# Mutating a minibinder against a DUF1850 protein

A phenylalanine on a loop of the target, a DUF1850 domain-containing protein from Bacillota, offers an aromatic surface amid strands and charged side chains. A 69-residue minibinder is modelled against this site.

Target sequence: MIIAAAVVVLPRSGYYLTLRNRDTGEVYARYKMGEGDRFSVTFIHSVNKYPLTDTYEIENKTIYVEETTYCSFGAGVQTELNPGETLSKVYIDRPDYQGWAMVIGNIHQDRTNVGYIVGTVSDHVLNVNGEDVSLRDLCGKNAPVRFNYEFWLV

Starting binder: NNFEITLDKDGNITDYKYEDDGVTIVSMKVETRRIKDSDSGDEYYLYMVDLTDKDGNIIPHHFIVKIER

All structures here are predictions, and every effect on binding is a computed judgment of the modelled interface, not a measurement. Each mutant is compared with the template, the best design so far. Mutations always refer to binder residues.

## 1. E31->D + R33->E + I64->V

The calculation strongly disfavors this mutant and yields no reliable complex. In the template, binder R33 on strand 3 forms a salt bridge with target E85, E31 hydrogen-bonds to target N82 and Q109, and I64 lies against target Y70 and F73. Reversing the charge at 33 plausibly brings repulsion, though shortening the other side chains may also matter.

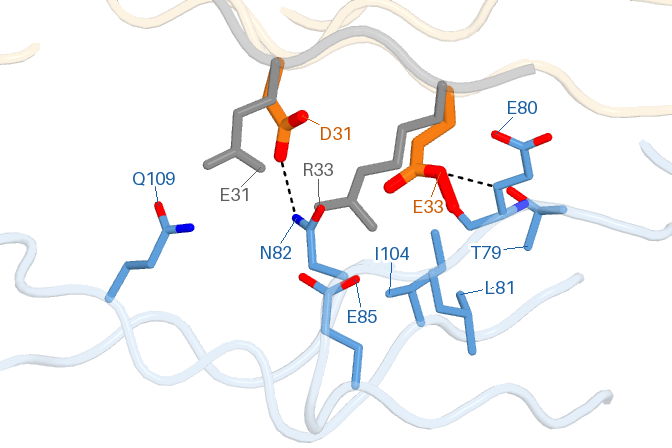
R33->E and E31->D near target E80, N82, E85 and Q109, with old side chains gray, new ones orange and target residues blue. The close-ups each come from a single predicted structure, whose polar contacts are dashed; the discussion ignores those that don't recur across predictions.

## 2. L46->M + I64->L

The predicted effect is negative. On strand 4, M46 keeps the leucine's contact with target Y70. On strand 5, L64 retains target F73 but loses Y70, suggesting that branching matters beside these rings. Some backbone hydrogen bonds to target E80 and G76 also disappear.

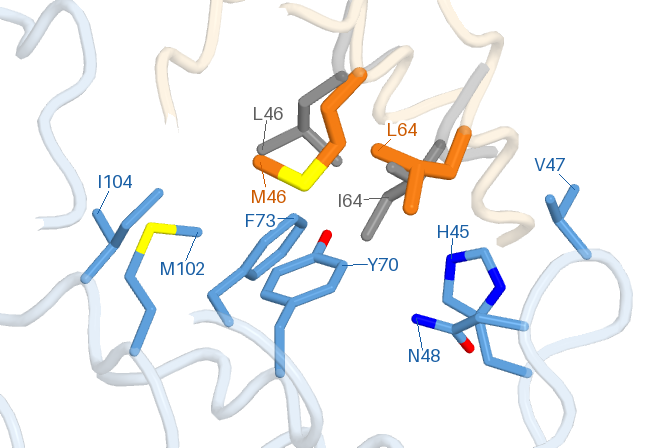
I64->L and L46->M with target H45, Y70 and F73.

## 3. R33->N + I58->V

This mutant is a much poorer predicted binder, with no trustworthy placement. Asparagine cannot reproduce the salt bridge to target E85, while valine trims a strand 5 side chain that rests against target R111. Either change could be responsible.

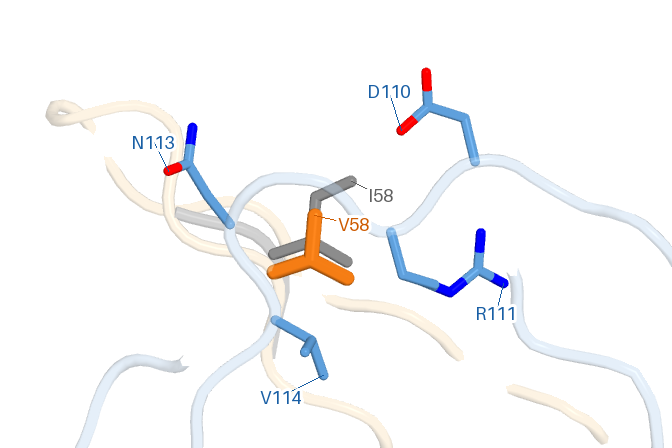
I58->V beside target R111, N113 and V114.

## 4. R34->N + D50->E

Predicted affinity is essentially unchanged, and the template stays. N34 still hydrogen-bonds to target T79 and E80 through the backbone, although the direct backbone pairing with E80 is gone. On strand 4, E50 preserves the salt bridge to target R111, so either acid appears to reach.

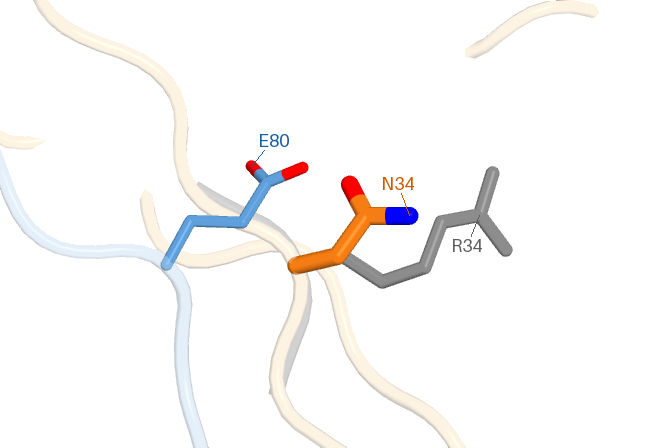
R34->N beside target E80.

## 5. D37->S + I58->T

The calculation is indifferent to this pair, which is not retained. S37, on strand 3, gives up a hydrogen bond to the backbone of target G74. T58 keeps both the contact with target R111 and the backbone pairing with N113 and G115, so isoleucine seems unnecessary there.

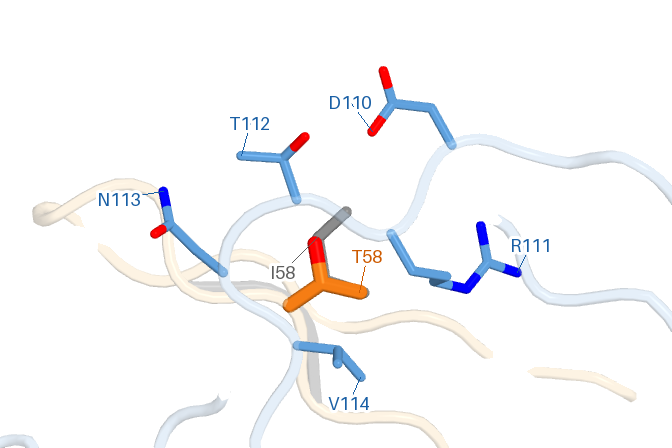
I58->T with target R111, N113 and V114.

## 6. E31->Q + D50->R + P60->L

These mutations are expected to reduce affinity. R50 replaces the salt bridge to target R111 with neighboring positive charges, a likely cost. Q31 loses the hydrogen bonds to target N82 and Q109, while L60 on strand 5 keeps target V114 but trades Y116 for R111.

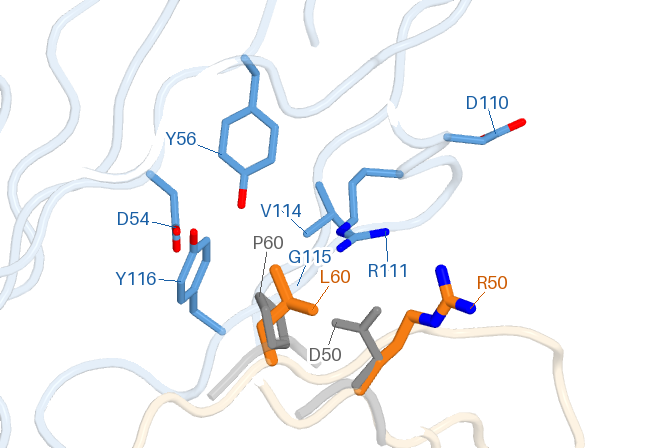
P60->L and D50->R near target R111, V114 and Y116.

## 7. Y18->H + R33->A

The pair is predicted to destabilize the complex. Binder Y18, on strand 2, only grazes target I117, and histidine makes no lasting contact. A33 loses both the salt bridge to target E85 and the side-chain hydrogen bond to the E80 backbone, making it the likelier cause.

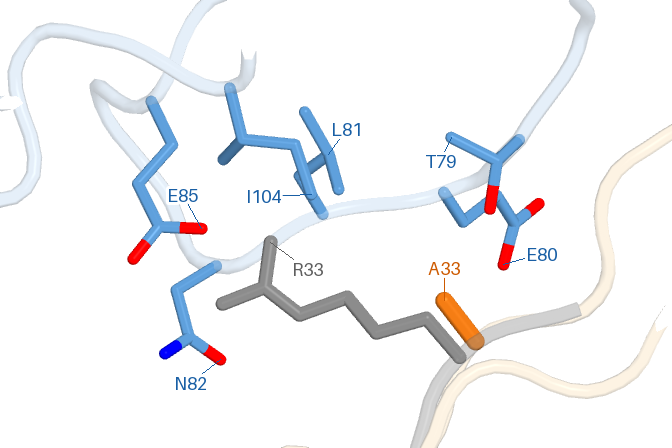
R33->A beside target T79, E80 and E85.

## 8. N57->D + H62->P

The predicted effect is neutral, so the template stands. On strand 5, P62 touches target F43 but abandons the histidine's hydrogen bonds to target H45, D54 and Y70. D57 gains a salt bridge to target R146. That may compensate, or the histidine may matter less than its contacts suggest.

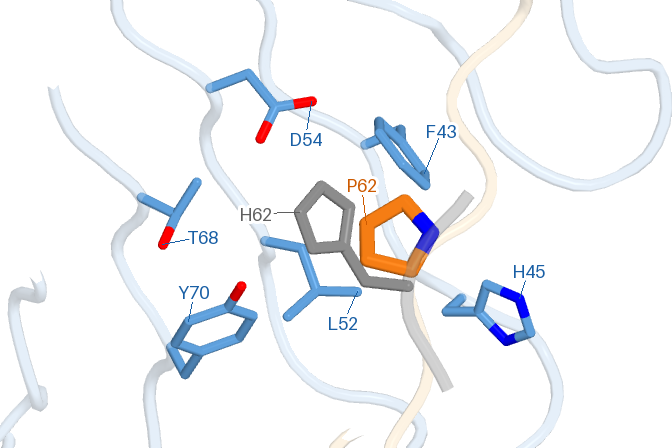
H62->P among target F43, H45, D54 and Y70.

## 9. R33->K + N57->R

The calculation disfavors this combination. K33 preserves the salt bridge to target E85 and the hydrogen bond to the E80 backbone. R57, however, brings a positive charge close to target R22. Binder D53 loses its salt bridge to R22, though D20 gains one, and I58 unpairs from target N113. Position 57 is the more likely culprit.

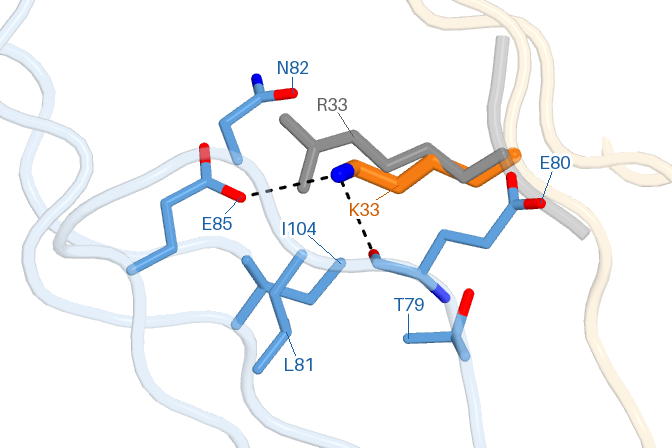
R33->K with target E80, E85 and I104.

## 10. S38->L + M48->Q

This mutant is a better predicted binder and becomes the template. In the loop after strand 3, L38 gives up the serine's side-chain hydrogen bond but keeps its backbone paired with target G76, and nestles against G76 and Q78. On strand 4, Q48 hydrogen-bonds to target Y70, which methionine only brushed. Added packing and a new polar contact could both contribute.

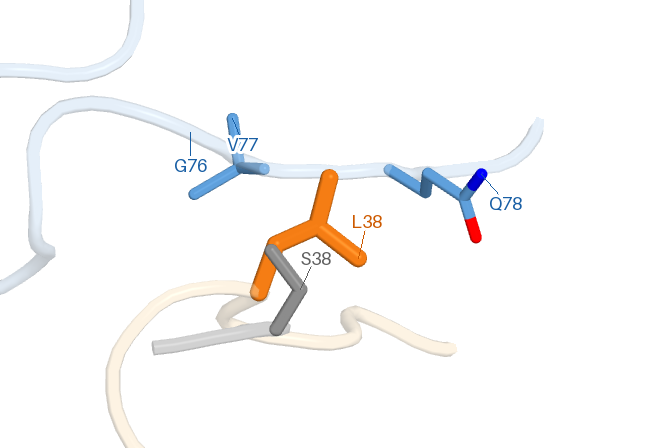
S38->L against target G76, V77 and Q78.

## 11. D20->N + E31->L + I59->A

These mutations are expected to enhance affinity, and all are carried into the new template. L31 gives up a hydrogen bond to target N82 but lies against Q109 and removes a negative charge near E85. Binder K29 now hydrogen-bonds to Q109, while I35 and L46 gain contacts with target T79 and F73, respectively. N20 loosens its contact with target I117, and A59 remains marginal. Relief of repulsion is plausible but not isolated.

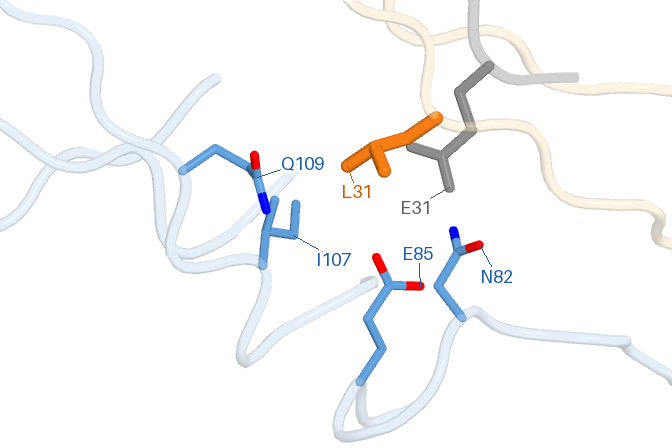
E31->L near target N82, E85 and Q109.

## 12. G56->A + A59->F

The predicted effect is strongly negative. On strand 5, A56 only skims target N113, while F59 gains contacts with target R22 and G115. Farther away, binder K29 and L31 lose target Q109, and L46 loses F73. The bulky ring or the loss of glycine's flexibility may shift the binder.

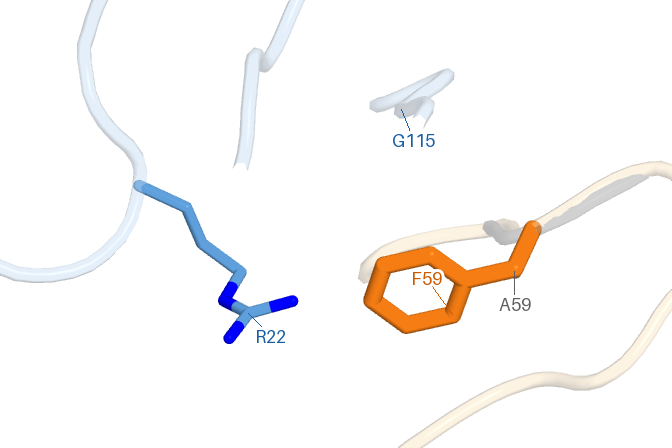
A59->F beside target R22 and G115.

## 13. R34->E + Y44->L + F63->M

This mutant is predicted to destabilize the complex severely, leaving no dependable model of it. E34 could repel target E80, and L44 removes a strand 4 ring that meets target F73. Binder F63 has only slight contact with target H45 in the template. The individual costs cannot be separated.

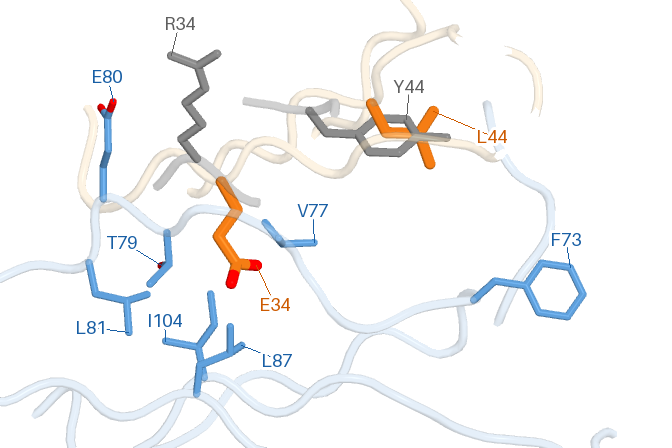
R34->E and Y44->L near target F73, T79 and E80.

## 14. L31->R + R33->W

The calculation finds little difference, and the template is kept. W33 preserves the contacts with target L81 and I104 and hydrogen-bonds to E85. R31 takes over the salt bridge to E85 while still touching target Q109. The positive charge can apparently move along the strand.

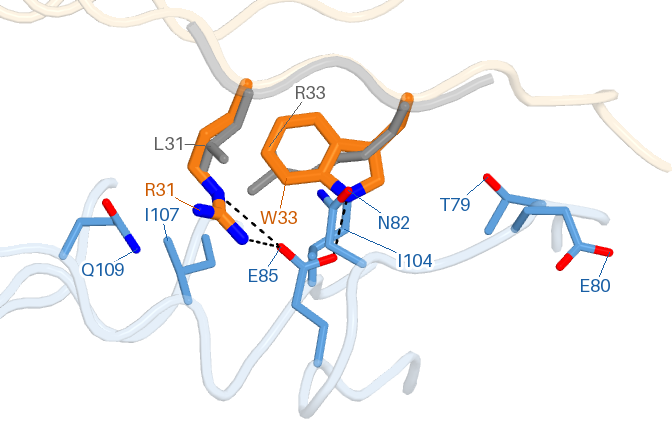
R33->W and L31->R with target E85, I104 and Q109.

## 15. N20->L + L31->Q

The result is a poorer predicted binder. L20 gains packing against target I117, and Q31 hydrogen-bonds to target N82. Yet the contacts of positions 29 and 31 with target Q109 vanish, as do those of binder I35 with T79 and L46 with F73. Glutamine is neutral too, so leucine may offer more than charge removal.

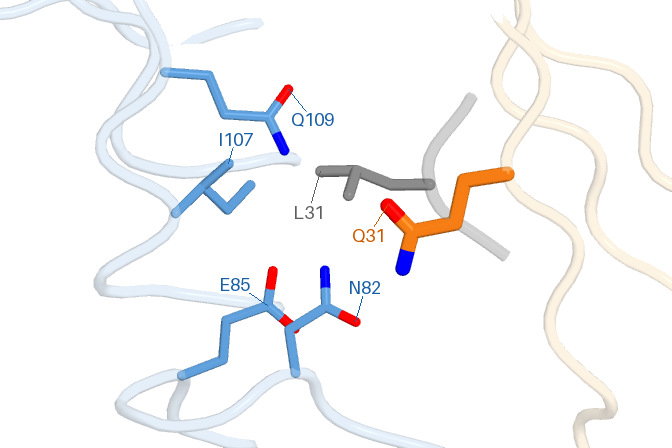
L31->Q near target N82, E85 and Q109.

## 16. L38->F + D55->E + I64->L

This set is expected to reduce affinity. F38 stays paired with target G76 while exchanging V77 for Q78, and the loop residue E55 only brushes target N113. L64 leaves target H45 and Y70 for F73, which binder L46 loses. As in mutant 2, leucine at 64 accompanies a poorer prediction, though never alone.

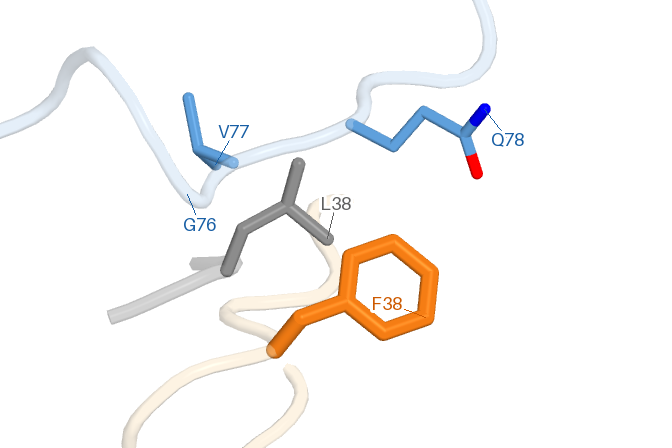
L38->F against target G76, V77 and Q78.

## What the target wants

The best design is mutant 11, carrying D20->N + E31->L + S38->L + M48->Q + I59->A. It is a far better predicted binder than the start, with a confidently modelled interface.

Final binder: NNFEITLDKDGNITDYKYENDGVTIVSMKVLTRRIKDLDSGDEYYLYQVDLTDKDGNIAPHHFIVKIER

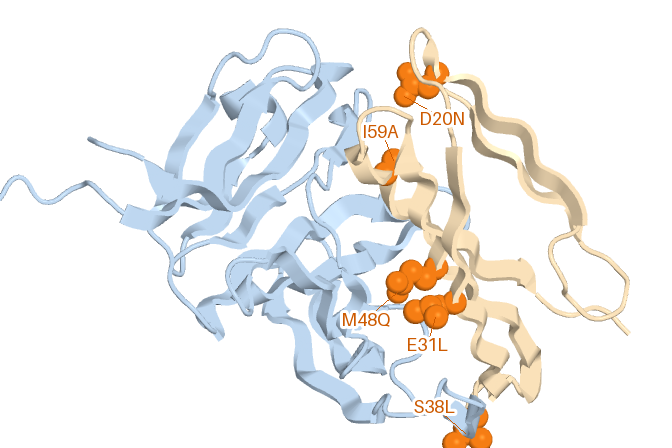
The final complex, with the target pale blue, the binder pale orange and side chains that differ from the start shown as orange spheres.

The predictions favor a binder anchored by backbone pairing: positions 34, 36 and 38 with target E80, Q78 and G76, and position 58 with target N113 and G115. Around target Y70 and F73, they favor the hydrophobic binder residues I35, Y44, L46 and I64. Leucines at 31 and 38 and glutamine at 48 belong to the favored combinations, although none is tested alone.

The calculation also prefers complementary charges: a long positive side chain at 33, or at 31 alongside W33, facing target E85, and an acid at 50 facing target R111. Threonine at 58 appears tolerated, as does proline at 62 when paired with D57.

The changes to avoid, judging from mutants with several mutations each, are acids at 33 or 34, arginine at 50 or 57, small side chains at 33, glutamine at 31, leucine at 64, and added bulk at 56 and 59 together.